# Varying a minibinder against a Clostridiales ATPase domain protein

The target is a histidine kinase/HSP90-like ATPase domain-containing protein from a Clostridiales bacterium.

Target sequence: MLNQPAEISLKVPAEREYALVIRTALGGVSVLKNLDVDAMDDLRTAADEAFDCLMHQSRKARTVEMQVYDSATHLTVVFQADLDPDAAQDCPDITEISRAVLETLVAQADLSLCSCGCVSKITLTLPKAVAQLA

Starting binder: RILRAVIKSDDVDELIEELIEEYENHGFELVSVRLREGHPKANTVYTLESEDGEDVVRIFPMEDGVVVIIDSYYGEDAEEIILELEDYEVKYRV

Predicted complex (target, then binder):
Amino acid sequence: MLNQPAEISLKVPAEREYALVIRTALGGVSVLKNLDVDAMDDLRTAADEAFDCLMHQSRKARTVEMQVYDSATHLTVVFQADLDPDAAQDCPDITEISRAVLETLVAQADLSLCSCGCVSKITLTLPKAVAQLA
Amino acid sequence: RILRAVIKSDDVDELIEELIEEYENHGFELVSVRLREGHPKANTVYTLESEDGEDVVRIFPMEDGVVVIIDSYYGEDAEEIILELEDYEVKYRV
Repeated sequence: MLNQPAEISLKVPAEREYALVIRTALGGVSVLKNLDVDAMDDLRTAADEAFDCLMHQSRKARTVEMQVYDSATHLTVVFQADLDPDAAQDCPDITEISRAVLETLVAQADLSLCSCGCVSKITLTLPKAVAQLA
Repeated sequence: RILRAVIKSDDVDELIEELIEEYENHGFELVSVRLREGHPKANTVYTLESEDGEDVVRIFPMEDGVVVIIDSYYGEDAEEIILELEDYEVKYRV
């Protein structure tokens, strides 16, 4: 699936202030990829949720990397957290809420777990072109 | 301020009608019903806005419930409708 190099790769500290950097970069990508306004909004909301999900788990994330992959049929956005095995935190488990939210916002959302049970990667997949899918 | 809620229901259509009615009774207006034909989980999005346009509620029907995303500046009225639902199991975060 992701054999090509990412078109865009961006790594930020896993801190709330850097969500703005992620949103801004993804806004630019959305314009470049000609997403309609609704798809841009859905993707931006999904990215906020993905970033928030990765940051609020029983293991603290040090960084979050966003990678954008552009293929003939799909736009794929991957968020990957660098989880600190030594930095536990007391956070409610929100993974199932985040999964439900992400699945409503994008065509496919895959949450990959590390051996520790935390989500280490979130893959968001959007079909290209608003062609008839039914 | 964004609240996300997952509400389980055996009758999703009834829940959606109930939510729309409750929001409309609180001054919100249904401004959009967007069809995303082919989306595997949620092919319809209902969007409600407060009278001043500052609060936005989106309702996403799912197979066994709804997801609600509430984007508001002040939170209280928009969020209370979800959090005070009776007869439904609501899981949420802010």

Nothing here was tested at the bench: every structure and every effect on binding is a model's prediction.

## Arg4 to Gln

What happens when the binder's Arg4, on strand 1, becomes neutral Gln? Computed binding goes down. Arg4 forms salt bridges with target Glu49 and Asp52 and rests against Val101. Gln still reaches Val101 and hydrogen-bonds to Glu49, but the salt bridges vanish, which probably explains the loss. The starting design remains the template, the best design so far, on which each variant is built.

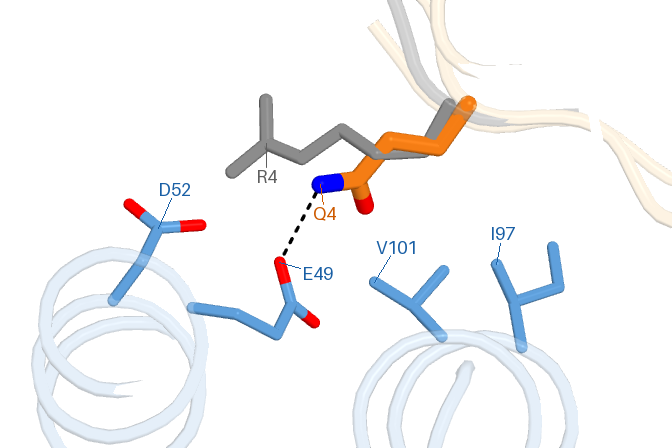
Arg4 to Gln near target Glu49, Asp52 and Val101, with the old side chain gray, the new one orange and target residues blue. Throughout, dashed lines are the polar contacts of just the one model drawn; the description keeps to bonds found in a majority of the models.

## Lys41 to Tyr, Ala42 to Leu, Met62 to Glu, Arg93 to Leu

How do these four binder substitutions fare together? The predicted loss is large, and no reliable placement on the target emerges. In the template, Lys41 touches target Glu103, Ala42 and Met62 touch Thr104, and Arg93 pairs with Glu49 and Asp52. Leu cannot form such pairs, but blame cannot be assigned within the group.

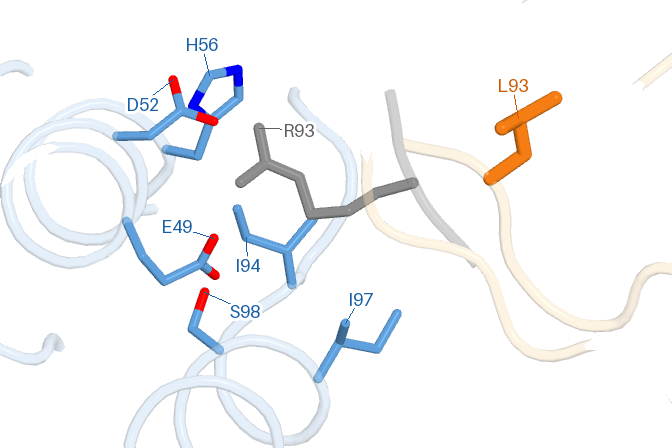
Arg93 to Leu near target Glu49, Asp52, Ile94 and Ile97.

## Ala42 to Val

Does a larger side chain at binder loop position 42 matter? Val is predicted to be tolerated, with no clear benefit. It lies against target Thr104 just as Ala does, so the extra carbons apparently find little to do. Ala stays.

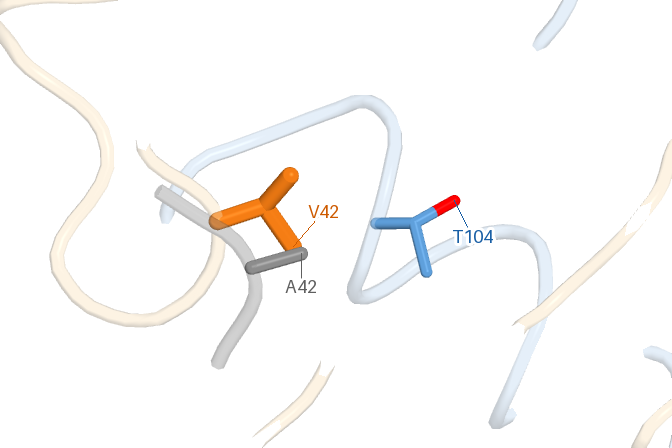
Ala42 to Val beside target Thr104.

## Arg58 to Glu, Met62 to Phe, Val67 to Ile, Tyr92 to Asn

What follows from changing these positions on binder strands 4 to 6? The variant is computed to be highly unfavorable, and its position on the target is uncertain. Arg58 normally forms salt bridges with target Asp41 and Asp42, which could repel Glu. Met62 and Val67 both meet target Thr104, while Tyr92 only grazes Ile97. Repulsion is a plausible cause, though no substitution is isolated.

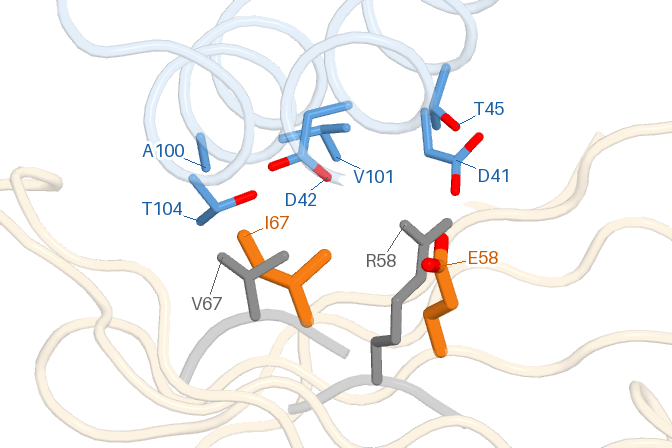
Val67 to Ile and Arg58 to Glu, with target Asp41, Asp42, Val101 and Thr104.

## Glu37 to Leu

What if the binder's loop residue Glu37 becomes hydrophobic Leu? Computed binding is essentially unchanged. Neither side chain makes lasting contact with the target, and the template keeps Glu.

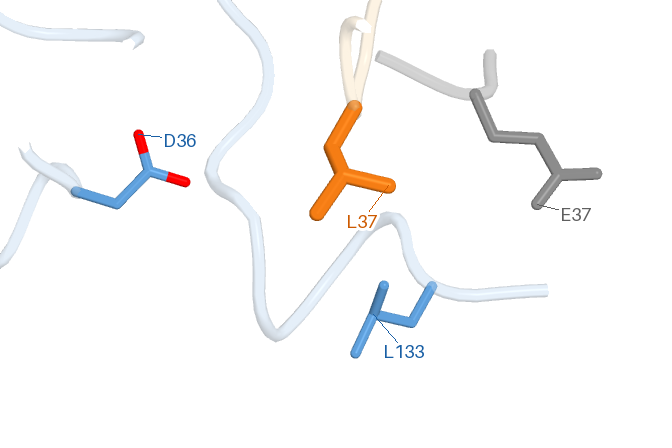
Glu37 to Leu with target Asp36 and Leu133, the old binder overlaid on the new pose.

## Arg36 to Ser, Ile69 to Met, Lys91 to Tyr, Arg93 to Ile

How does the binder respond to this set? It is expected to be a much weaker binder, and it shifts on the target. Ser36 offers target Asp42 only a hydrogen bond in place of a salt bridge, and Met69 moves from target Leu105 toward Thr45 and Glu49. Tyr91 and Ile93 disengage altogether. Stripping positive charge from a binder facing acidic helices may be the shared problem.

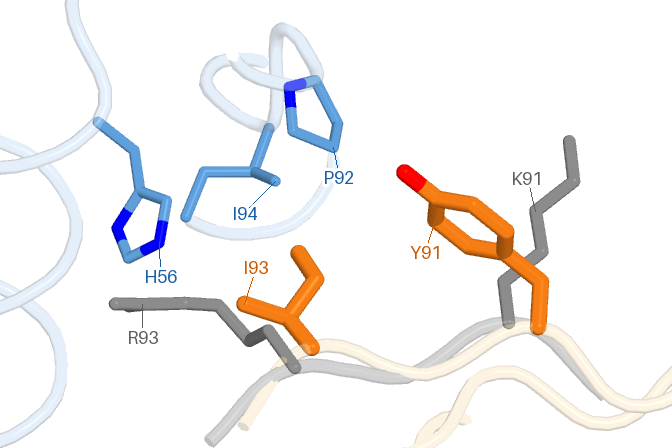
Arg93 to Ile and Lys91 to Tyr with target His56, Pro92 and Ile94, the old binder overlaid on the new pose.

## Arg58 to Lys

Can Lys stand in for Arg on binder strand 4? The substitution is predicted to be roughly neutral. Lys keeps the salt bridge to target Asp41 but gives up Asp42 and the hydrogen bond to Thr45. Those extra links appear dispensable, at least while the charge remains. Arg is retained.

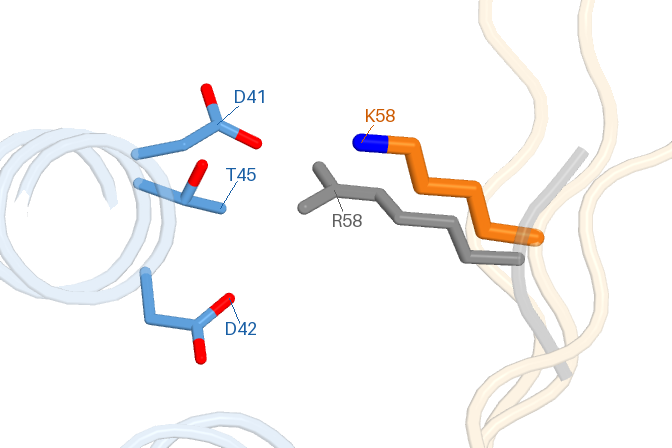
Arg58 to Lys near target Asp41, Asp42 and Thr45.

## Lys41 to Ser

What does shortening the binder's loop residue Lys41 to Ser do? Computed binding holds about level. Lys leans on target Glu103 without a salt bridge, and Ser lets go, suggesting that this contact contributes little. The template is unchanged.

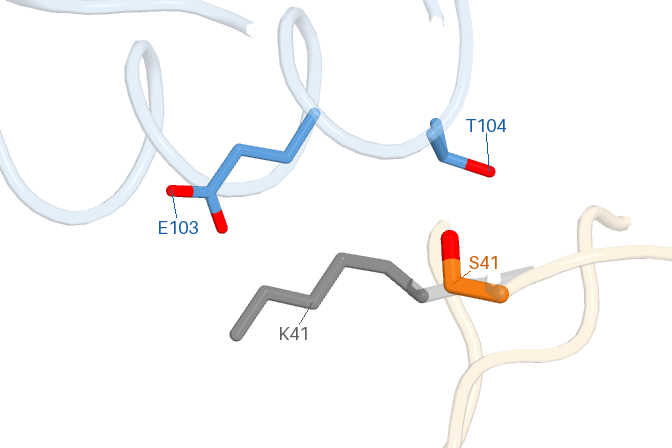
Lys41 to Ser near target Glu103 and Thr104.

## Arg4 to Phe

How does an aromatic ring fare at binder position 4? It is predicted to be severely damaging, leaving no trustworthy bound arrangement. Phe can neither pair with target Glu49 and Asp52, as Arg does, nor hydrogen-bond as Gln does, which may explain the greater loss.

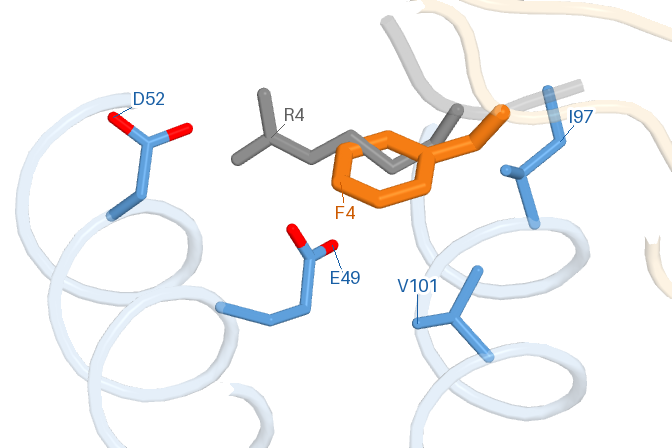
Arg4 to Phe near target Glu49, Asp52 and Val101.

## Arg4 to Ile

And with branched, aliphatic Ile there? Computed binding goes down sharply. Ile preserves the contact with target Val101 but offers nothing to Glu49 or Asp52. Across this position's variants, charge seems to serve best, a neutral hydrogen-bond donor less well, and hydrophobic contact alone poorly.

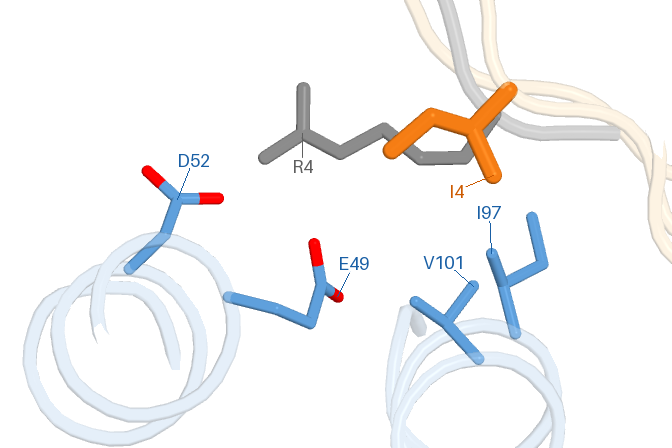
Arg4 to Ile near target Glu49, Asp52 and Val101.

## Arg93 to Glu

What comes of reversing this charge on binder strand 6? The result is a large predicted loss. Arg93 forms salt bridges with target Glu49 and Asp52 and lies along Ile94 and Ile97, whereas Glu merely brushes Asp52. The binder's nearby Lys91 also leaves Ile97. This lone substitution suggests that the acidic patch needs a positive partner here too.

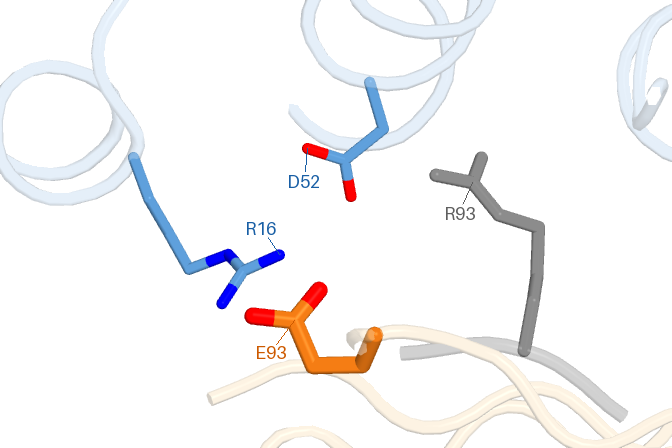
Arg93 to Glu with target Arg16 and Asp52, the old binder overlaid on the new pose.

## Met62 to Arg

What happens when Met62, on binder strand 4, becomes Arg? The substitution is computed to be favorable. Met simply rests on target Thr104. Arg hydrogen-bonds to Thr104 and to the backbone of Ala100, against which it also lies. A long side chain tipped with hydrogen-bond donors seems to suit the oxygens on this helix. This variant becomes the template.

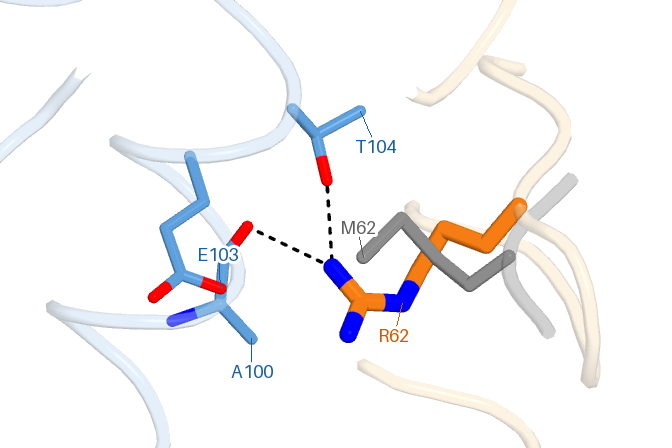
Met62 to Arg near target Ala100, Glu103 and Thr104.

## Pro40 to Lys, Val67 to Asp, Lys91 to Met, Arg93 to Ile

What do these substitutions do to the new template? Together they are predicted to be very damaging, and the binder changes position. Lys40 abandons target Ala107, and Asp67 loses Val101 and scarcely reaches Thr104. Met91 and Ile93 come away from the target, and even the unchanged Arg4 loses its salt bridges. Both charge pairing and nonpolar contact suffer, so no single cause stands out, and Arg62 remains the only change carried forward.

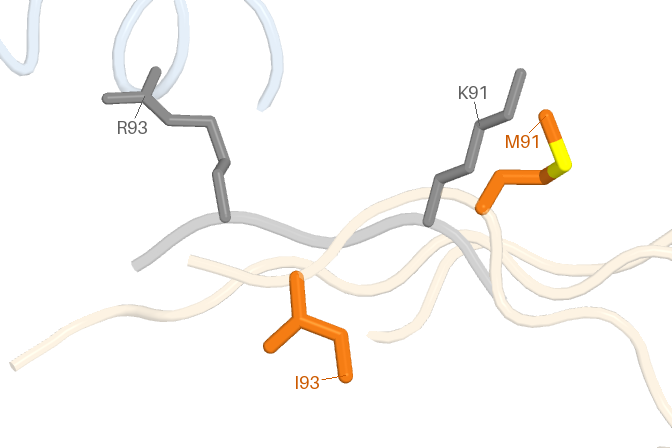
Arg93 to Ile and Lys91 to Met, the old binder overlaid on the new pose, with no target residue near enough to draw.

## His39 to Leu

How does Leu compare with His in this binder loop? The variant is expected to be a stronger binder and becomes the template. His hydrogen-bonds to the target backbone at Thr104 and Val106, while Leu only skims Ala107. The contacts do not account for the gain.

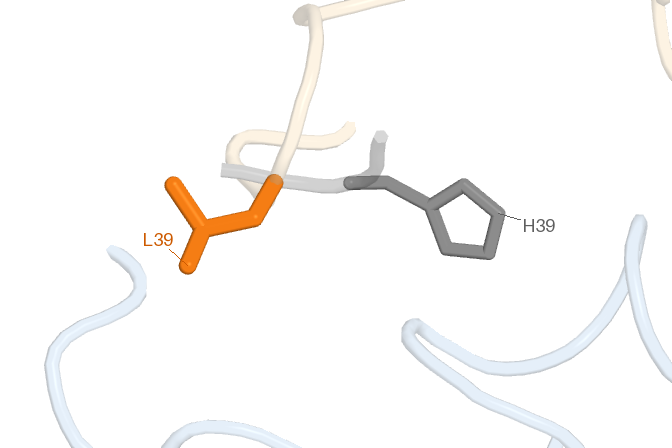
His39 to Leu, the old binder overlaid on the new pose, with no target residue near enough to draw.

## Arg1 to Ser, Ile2 to Asn, Phe60 to Tyr, Ile70 to Gly

What is the combined effect here? It is a predicted gain, and all four substitutions enter the template. On binder strand 4, Tyr60 keeps Phe's contacts with target Thr104 and Leu105 and adds a hydrogen bond to Asp42. Binder positions 1, 2 and 70 have no persistent target contact before or after. Elsewhere, the binder's Ile69 reaches Thr45, while Arg4 loses its bridge to Asp52. The new hydroxyl is an appealing explanation, but it is never tried alone.

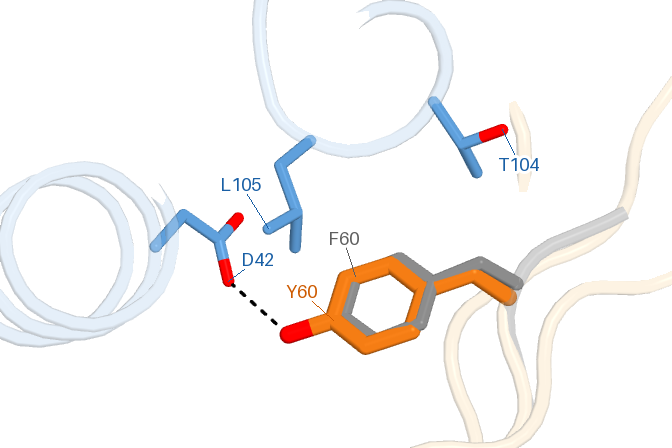
Phe60 to Tyr near target Asp42, Thr104 and Leu105.

## Ser32 to Glu

What does adding an acid to binder strand 2 do? Computed binding stays much the same. Ser has no regular partner on the target, and Glu approaches the like-charged target Asp38 without an evident penalty. Ser is kept.

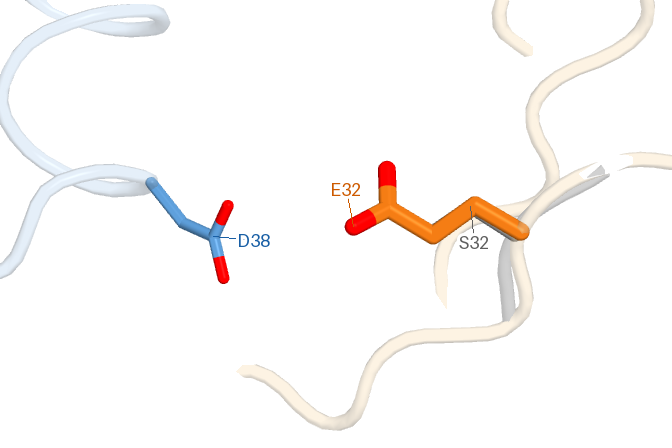
Ser32 to Glu near target Asp38.

## The final design and what the target wants

The best design carries Arg1 to Ser, Ile2 to Asn, His39 to Leu, Phe60 to Tyr, Met62 to Arg and Ile70 to Gly. It is expected to be a much stronger binder than the starting design, and its interface is modelled with confidence.

Final binder: SNLRAVIKSDDVDELIEELIEEYENHGFELVSVRLREGLPKANTVYTLESEDGEDVVRIYPREDGVVVIGDSYYGEDAEEIILELEDYEVKYRV

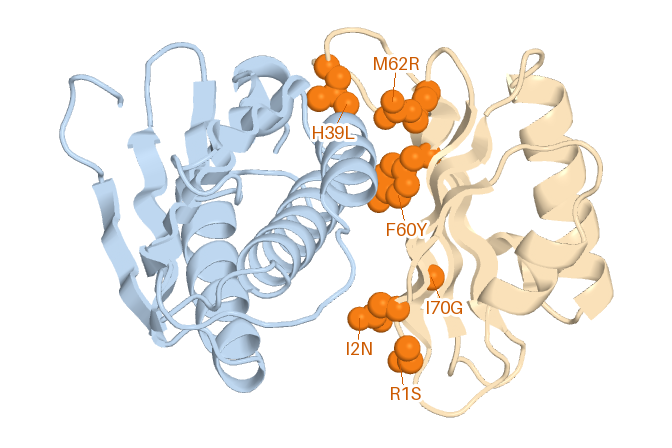
The final complex, with the target pale blue, the binder pale orange and side chains that differ from the start shown as orange spheres.

The predictions favor positive side chains facing the target's acidic helices. The evidence is clearest for binder Arg4 and Arg93, which both pair with target Glu49, with Arg93 also reaching Asp52. Binder Arg34 and Arg36 engage the patch formed by target Asp38 and Asp42, although neither is varied alone. Binder position 58 accepts Arg or Lys.

Along the target's stretch from Ile97 to Leu105, the predictions favor nonpolar contact combined with hydrogen bonding. The binder's Val6, Val67, Ile69 and Tyr60 cover this surface, with Tyr60 also bonding to target Asp42, and Arg62 bonds to target Ala100 and Thr104. In the binder loop, Leu is preferred to His at 39 and joins Pro40 beside target Ala107, while positions 37, 41 and 42 tolerate the single substitutions tried.

The changes to avoid are neutral, and especially hydrophobic, replacements for Arg4, an acid at position 93, and sets of substitutions that remove interface arginines.